# Fitting a minibinder to nitrogen regulatory IIA protein

How do you cover an oily patch that is bordered by positive charge? This site on the nitrogen regulatory IIA protein of Rhodopseudomonas palustris mixes leucine, valine and isoleucine with several arginines, and our 93-residue minibinder has to accommodate both chemistries.

Target: MVIGDILLPAHVVVGLRCSDRAQLISELSSIASKTVALSQGLLSGRLLERERLGSTGVGDGVAIPHARFEKLAQPFALFARLQQPIDFDAIDGKTVDLVFLLLLPAASSREQLPLLASVARHLRQQAIARELRAAADASTAFQVLTRA

Starting binder: SRAEEFKEEALDALIASRLLDEVDRDLFKGQSVEAKGNIVEVLFFVSSEFYKIVVDFYELLAREVGAKMELESEKKPGYYRVRIRFEVPEDDQ

Backbone model:
């Protein structure tokens, strides 16, 4: 399973405005709730709960907020480039501007590791991150994200 | 080199396991992925719940590149300390 299997063009946002991690998670949850049959409150609550156990900011301006959901049948992905970097308590102490949201089915832990590794590998490539930061629109960012 | 490419895949796997595994962040101090020549070595901690899933994933990665894998695991209360040594085939180009 690769990024292109789970990411739709409509779920790429460039220039998302938010002031902090909680507002970001709330905004992403609102967008996701229009596609998944789970309320914004349930999504944001679980995502914030996961963040409290340890930041999903993996360094170099990248965060991968994620959580597992009992009633989710398949993964959901949403990419956002933030208009301004925010504090995310990331492992390297840097602010975050590239955010890849993953909503994961609780029933399939074995499939989650390859998916998370694929996302981390793609976004940690400096050339990819540079292209994502320079992308003029969501369509360009989508092509960069789904490049094999 | 093949070993350097595999080191990056092994690091990505380590990052992913840390994201998946909801264990205390301070416990995972001292985790590493290092490469010397054609040898890649991974040292990490993983909860008992995710131990098999993570080790199985490293086995799949090794198989994909034809690497030999040697596993050393030390069971602790609620988690494992794991060292994996990979011998990656040399680049023939």
């Amino acid at each position: 399973m690769v990024i292109g299997d789970i990411l739709l063009p409509a779920h790429v946002v460039v220039g998302l405005r938010c002031s902090d991690r909680a507002q970001l998670i709330s905004e992403l949850s609102s967008i996701a709730s229009k596609t998944v049959a789970l309320s914004q409150g349930l999504l944001s609550g679980r995502l914030l709960e996961r963040e409290r156990l340890g930041s999903t900011g993996v360094g170099d301006g990248v965060a991968i907020p994620h959580a597992r959901f009992e009633k989710l049948a398949q993964p959901f992905a949403l990419f956002a480039r933030l208009q301004q970097p925010i504090d995310f308590d990331a492992i390297d102490g840097k602010t975050v501007d590239l955010v890849f949201l993953l909503l994961l089915p609780a029933a399939s832990s074995r499939e989650q590791l390859p998916l998370l590794a694929s996302v981390a590998r793609h976004l940690r490539q400096q050339a990819i991150a540079r292209e994502l930061r320079a992308a003029a629109d969501a369509s360009t960012a989508f092509q960069v994200l789904t490049r094999a | 080199s093949r070993a350097e490419e595999f080191k990056e895949e092994a690091l990505d796997a380590l990052i992913a396991s840390r994201l998946l595994d909801e264990v205390d962040r301070d416990l995972f101090k001292g985790q590493s992925v290092e490469a010397k020549g054609n040898i890649v070595e991974v040292l990490f901690f993983v909860s008992s719940e995710f131990y098999k899933i993570v080790v199985d994933f490293y086995e799949l990665l090794a198989r994909e590149v034809g690497a030999k894998m040697e596993l050393e695991s030390e069971k602790k209360p609620g988690y494992y300390r794991v060292r994996i040594r990979f011998e990656v085939p040399e680049d023939d180009q």

Nothing here is measured: the structures are modelled, and each effect comes from comparing predicted interfaces. Mutations are always in the binder, and each mutant is built on and compared with the parent, the best design so far.

Mutant 1. p.Phe57Tyr adds a hydroxyl to a ring in the binder's third helix that lies against target Leu113, Pro114 and Ala117. The change is predicted to be harmless, and the parent stays. Tyrosine keeps the first two contacts, suggesting that either ring can cover this patch.

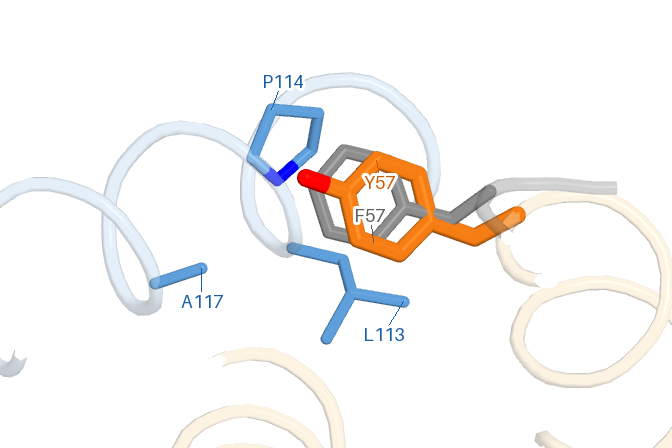
p.Phe57Tyr beside target Leu113, Pro114 and Ala117, with the old side chain gray, the new one orange and the target blue. Here and below, any dashes link polar atoms that lie close in one sampled model; the text goes by what most predictions agree on, which may be fewer bonds.

Mutant 2. p.Phe57Asp trades the same ring for a short acid. This is predicted to be very harmful. No reliable binding pose emerges, probably because a carboxylate is a poor cover for nonpolar surface.

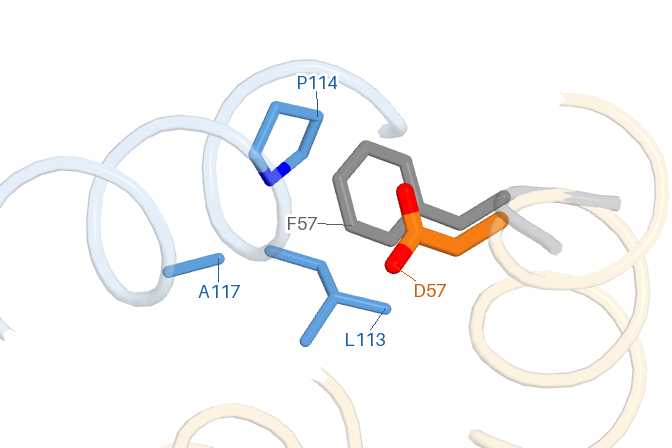
p.Phe57Asp with target Leu113, Pro114 and Ala117.

Mutant 3. p.Ala16Val enlarges a first-helix residue touching target Leu116 and Ala117, while p.Ile53Leu reshapes a third-helix residue touching Ser109, Arg110 and Leu113. Together they are predicted to be very harmful. The complex becomes uncertain, perhaps reflecting a tight fit, though either mutation could be responsible.

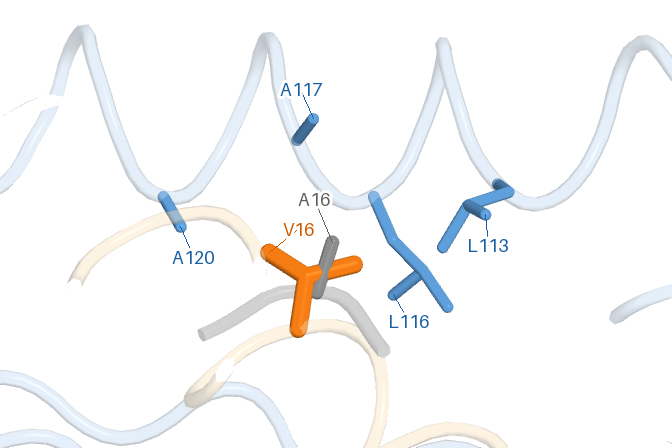
p.Ala16Val near target Leu113, Leu116, Ala117 and Ala120.

Mutant 4. p.Ile53Trp puts a large ring where isoleucine meets target Ser109, Arg110 and Leu113. The predicted effect is harmful. Tryptophan misses Leu113, and salt bridges from binder Glu8 and Asp56 to target Arg124 and Arg110 disappear, so its bulk may shift the binder.

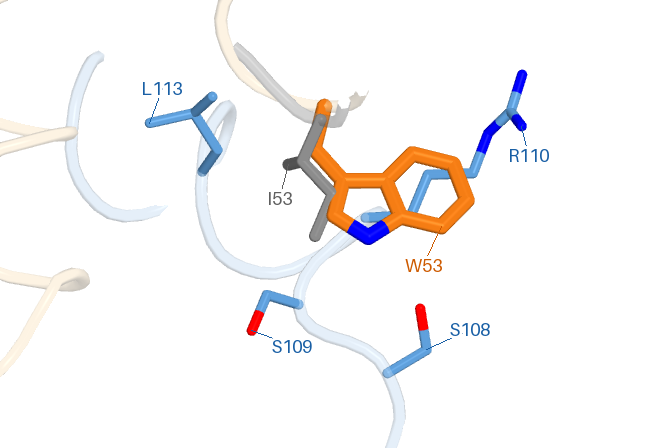
p.Ile53Trp with target Ser109, Arg110 and Leu113.

Mutant 5. p.Ala13Ile and p.Leu19Tyr both alter the first helix. Ala13 only grazes target Leu113, whereas Leu19 nestles among target Thr56, Val58, Ile64, His66 and Leu116, its backbone hydrogen-bonding to Arg50 and His66. The pair is predicted to be severely harmful, leaving no trustworthy pose. Crowding around position 19 is plausible, but neither mutation is isolated.

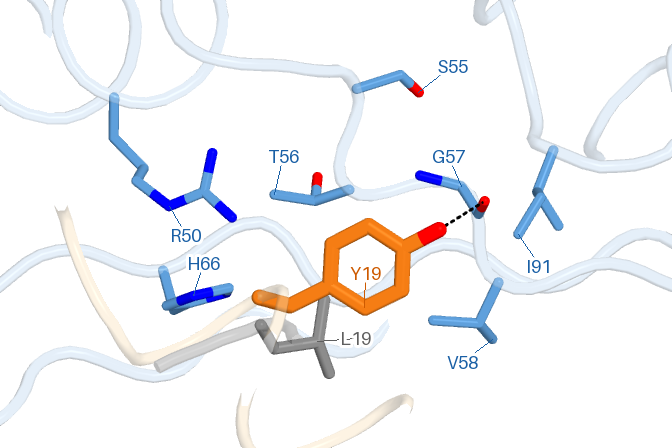
p.Leu19Tyr among target Arg50, Thr56, Val58 and His66.

Mutant 6. p.Ala16Trp and p.Leu19Tyr place rings at the alanine facing target Leu116 and Ala117 and at the neighbouring leucine pocket. This combination is predicted to be very harmful. The binder finds no convincing placement, possibly because one or both rings lack room.

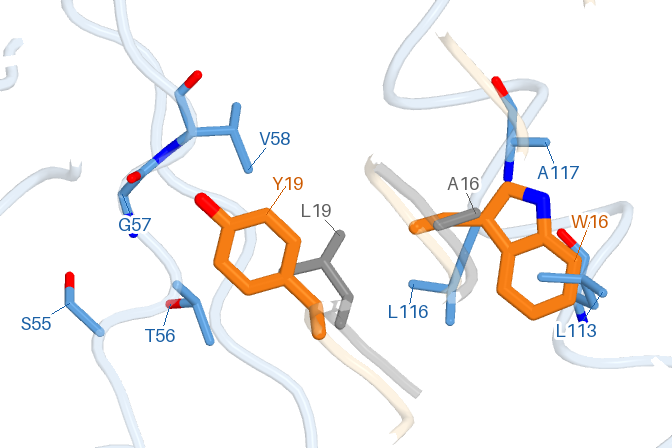
p.Ala16Trp and p.Leu19Tyr laid onto the parent's pose, near target Thr56, Val58, Leu116 and Ala117.

Mutant 7. p.Leu19Lys changes only the leucine enclosed by target Val58, Ile64, Leu116 and their neighbours. It is predicted to be highly harmful. With no dependable pose to inspect, the likely explanation is the cost of burying a charge in a largely oily pocket.

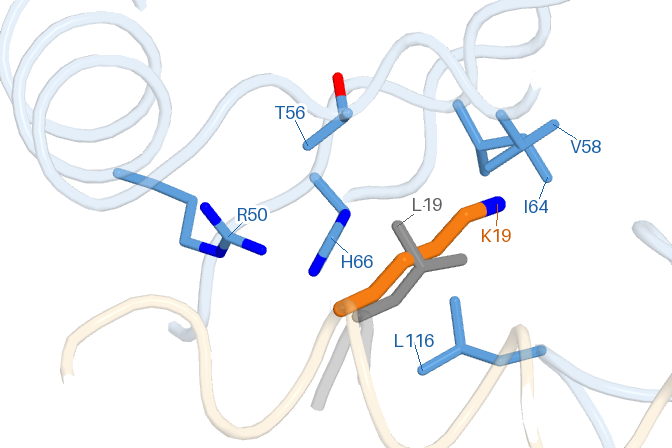
p.Leu19Lys laid onto the parent's pose, among target Val58, Ile64, His66 and Leu116.

Mutant 8. p.Glu22Pro replaces a loop residue that rests on target Arg50 and Leu53 and forms a salt bridge with Arg68. The mutation is predicted to be helpful, and this mutant becomes the parent. Proline gives up the bridge but keeps both other contacts, and binder Phe28 reaches target Ile91. A stiffer loop may outweigh the lost charge pair.

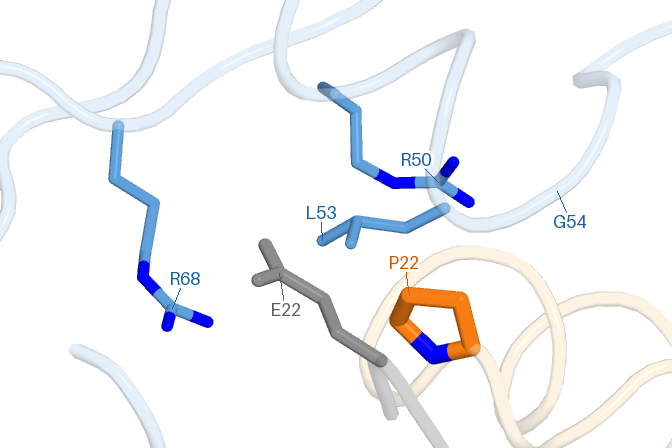
p.Glu22Pro with target Arg50, Leu53 and Arg68.

Mutant 9. p.Leu11Ala trims a first-helix side chain that, in this parent, just brushes target Arg124. The trim is predicted to be harmless, and the parent is kept. Alanine makes no consistent target contact, which suggests that the leucine contributes little.

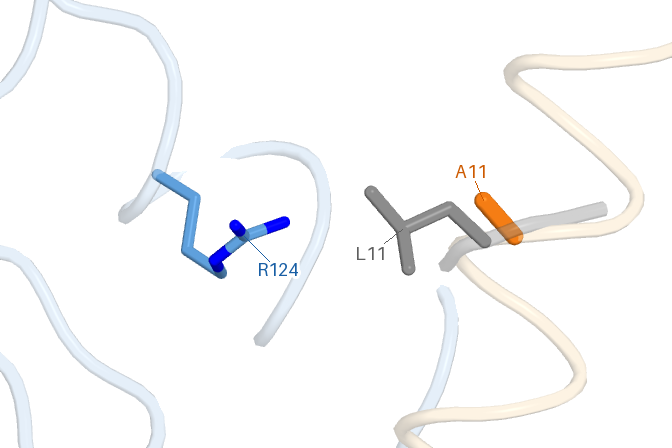
p.Leu11Ala near target Arg124.

Mutant 10. p.Pro22Met swaps the loop proline on target Arg50 and Leu53, and p.Phe57Tyr revisits the ring on Leu113, Pro114 and Ala117. The prediction for the pair is strongly harmful. Methionine retains both neighbours and tyrosine loses only Ala117, so local contacts explain little. Since tyrosine was tolerated in the starting binder, a looser loop is the suspect, though an unproven one.

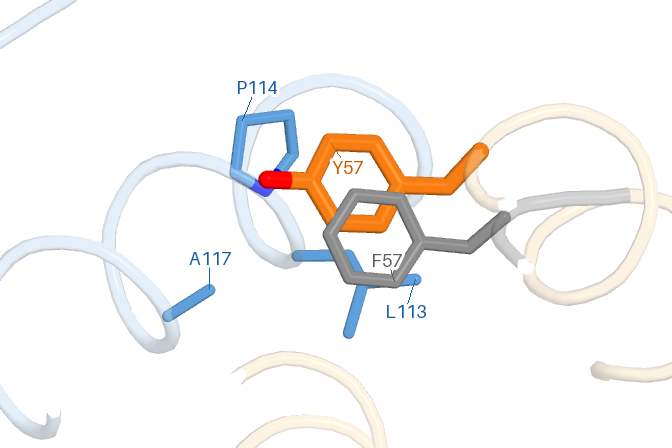
p.Phe57Tyr with target Leu113, Pro114 and Ala117.

Mutant 11. p.Ala13Pro changes the alanine that skims target Leu113. It is predicted to be very harmful, and the docking becomes unreliable. Proline cannot donate a backbone hydrogen bond, so it probably disrupts the first helix.

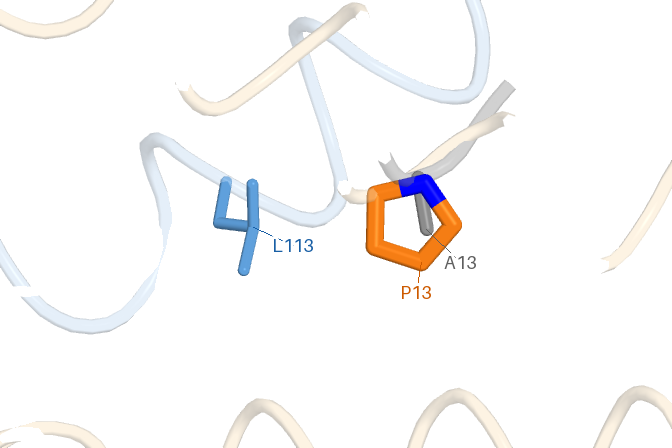
p.Ala13Pro near target Leu113.

Mutant 12. p.Ala16Arg brings a long, charged side chain to target Leu116 and Ala117, while p.Leu19Met puts a flexible one where leucine meets Val58 and Ile64. Jointly they are predicted to be severely harmful. No credible pose results. Arginine may not fit, but methionine's share cannot be separated.

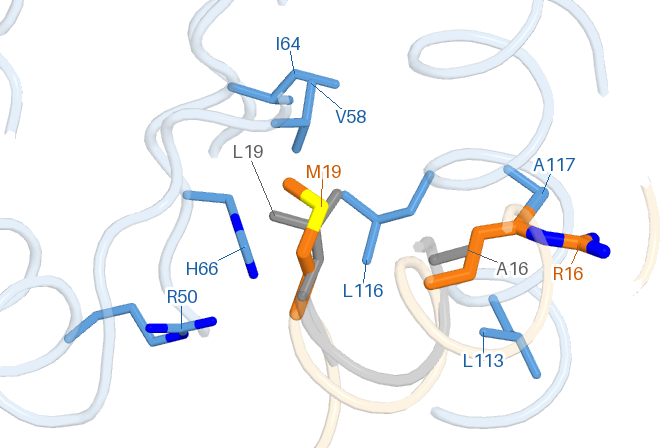
p.Ala16Arg and p.Leu19Met near target Val58, Ile64, Leu116 and Ala117.

Mutant 13. p.Ile15Asp puts an acid in place of a first-helix isoleucine lying against target Val58 and Arg124. This is predicted to be harmful. Aspartate holds neither contact, and binder Asp12 and Arg25 lose their bridges to target Arg124 and Asp89. New contacts elsewhere apparently cannot replace the nonpolar packing.

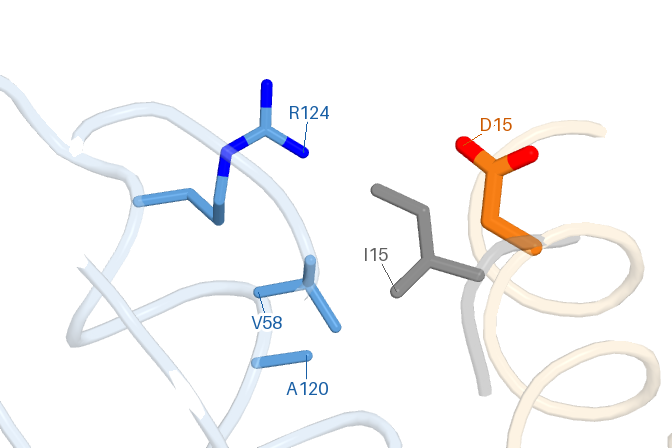
p.Ile15Asp with target Val58, Ala120 and Arg124.

Mutant 14. p.Ala16Tyr, on its own, enlarges the alanine facing target Leu116 and Ala117. The predicted effect is very harmful. Tyrosine touches Ala117 and Ala120, while binder Asp12 loses target Arg121 and Arg124, and binder Ile15 loses Arg124 too. The ring seems to wedge the helices apart, consistent with every larger residue tried here.

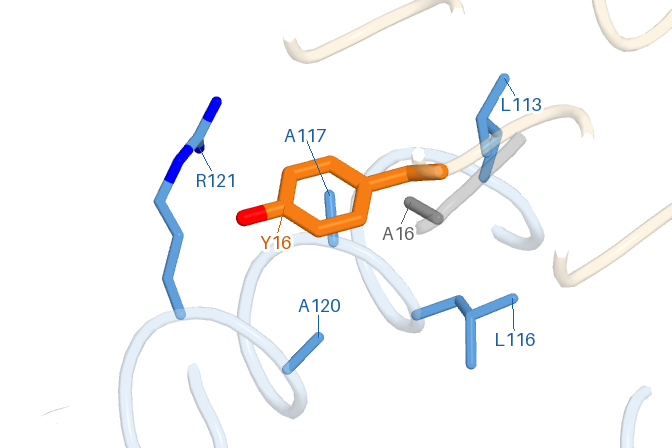
p.Ala16Tyr with target Leu116, Ala117, Ala120 and Arg121.

Mutant 15. p.Arg18Ala removes a first-helix charge in marginal contact with target Arg50. The removal is predicted to be harmless, leaving the parent in place. Alanine is just as peripheral, so this side chain probably matters little, even though binder Arg25 loses its bridge to target Asp89.

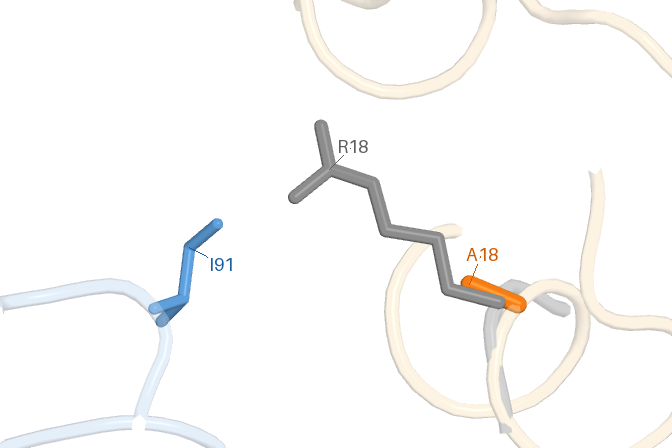
p.Arg18Ala with target Ile91.

Mutant 16. p.Leu20Ser makes a first-helix residue that leans on target Leu113 small and polar. It is predicted to be harmful. Serine hydrogen-bonds to target Gln112 instead, evidently a poor exchange for leucine against leucine.

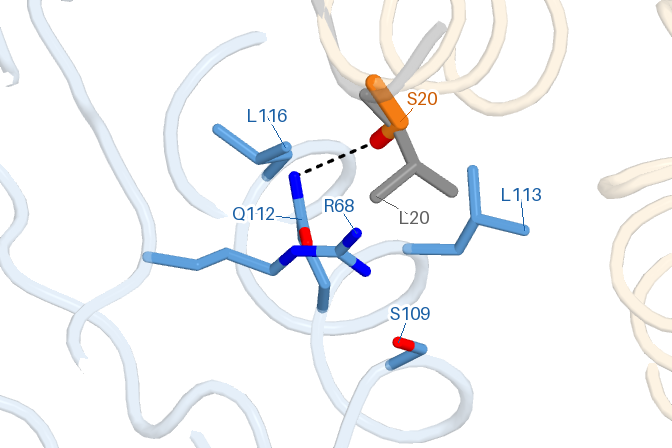
p.Leu20Ser near target Gln112, Leu113 and Leu116.

Mutant 17. p.Leu20Pro replaces that same partner of target Leu113 with proline. The result is predicted to be very harmful, with no well-defined complex. Besides removing the leucine, proline may distort the backbone beside binder Leu19.

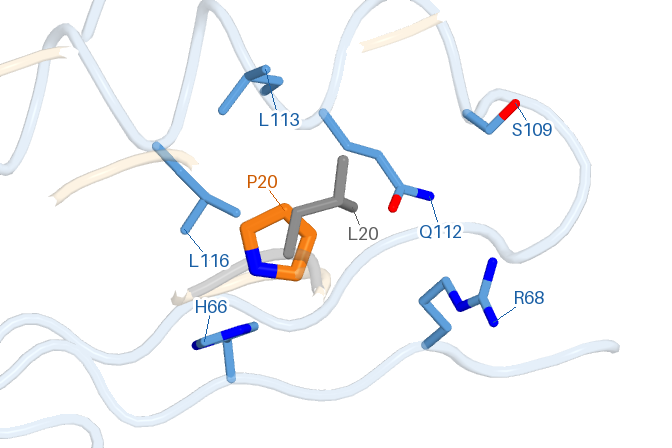
p.Leu20Pro near target His66, Gln112, Leu113 and Leu116.

Mutant 18. p.Glu9Arg reverses a first-helix charge that scarcely reaches target Arg121, and p.Phe57Tyr again modifies the ring on Leu113, Pro114 and Ala117. The pair is predicted to be helpful and is carried forward. Tyrosine keeps all three contacts, and arginine lies against target Arg121 despite their like charges. Arginines can stack, which might contribute, but neither mutation is tested alone on this parent.

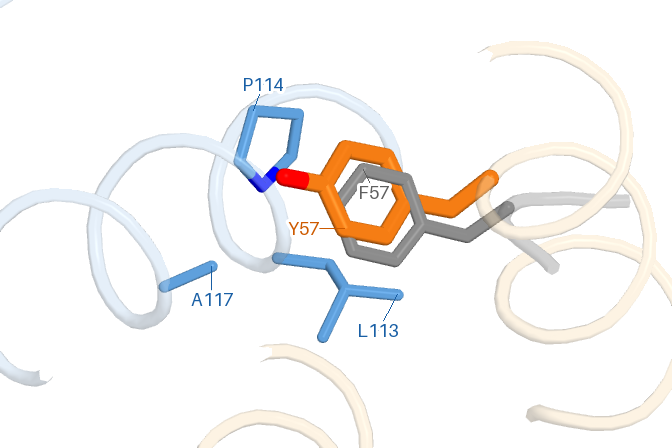
p.Phe57Tyr with target Leu113, Pro114 and Ala117.

The best design is mutant 18, carrying p.Glu9Arg, p.Glu22Pro and p.Phe57Tyr. Its interface is confidently modelled and predicted to be far better than the starting one.

Final binder: SRAEEFKERALDALIASRLLDPVDRDLFKGQSVEAKGNIVEVLFFVSSEFYKIVVDYYELLAREVGAKMELESEKKPGYYRVRIRFEVPEDDQ

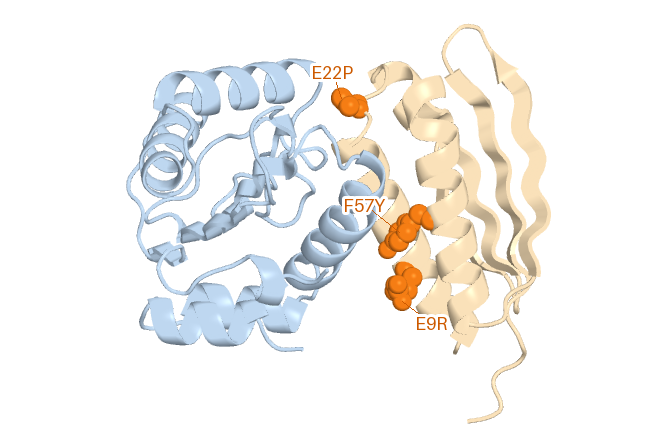
The final complex, with the target pale blue, the binder pale orange and the mutated side chains as orange spheres.

So what does this target want? The predictions favor a close, nonpolar fit along the binder's first helix: Leu19 in the pocket around target Val58, Ile64 and Leu116, little Ala16 against Leu116 and Ala117, Ile15 on Val58, and Leu20 on Leu113. From the third helix, they favor isoleucine at 53 and phenylalanine or tyrosine at 57, both covering target Leu113. Proline suits loop position 22.

Charges sit around this core. Binder Asp12, Asp56 and Arg25 pair with target Arg124, Arg110 and Asp89 in the final model, though none is mutated directly. Charge matching alone is an unreliable guide, since one helpful step drops a salt bridge and the other brings two arginines together. Binder positions 11 and 18 tolerate alanine.

The predictions argue against bulk at binder positions 16 and 53, charge at 15, 19 and 57, a small polar residue at 20, and proline within the first helix.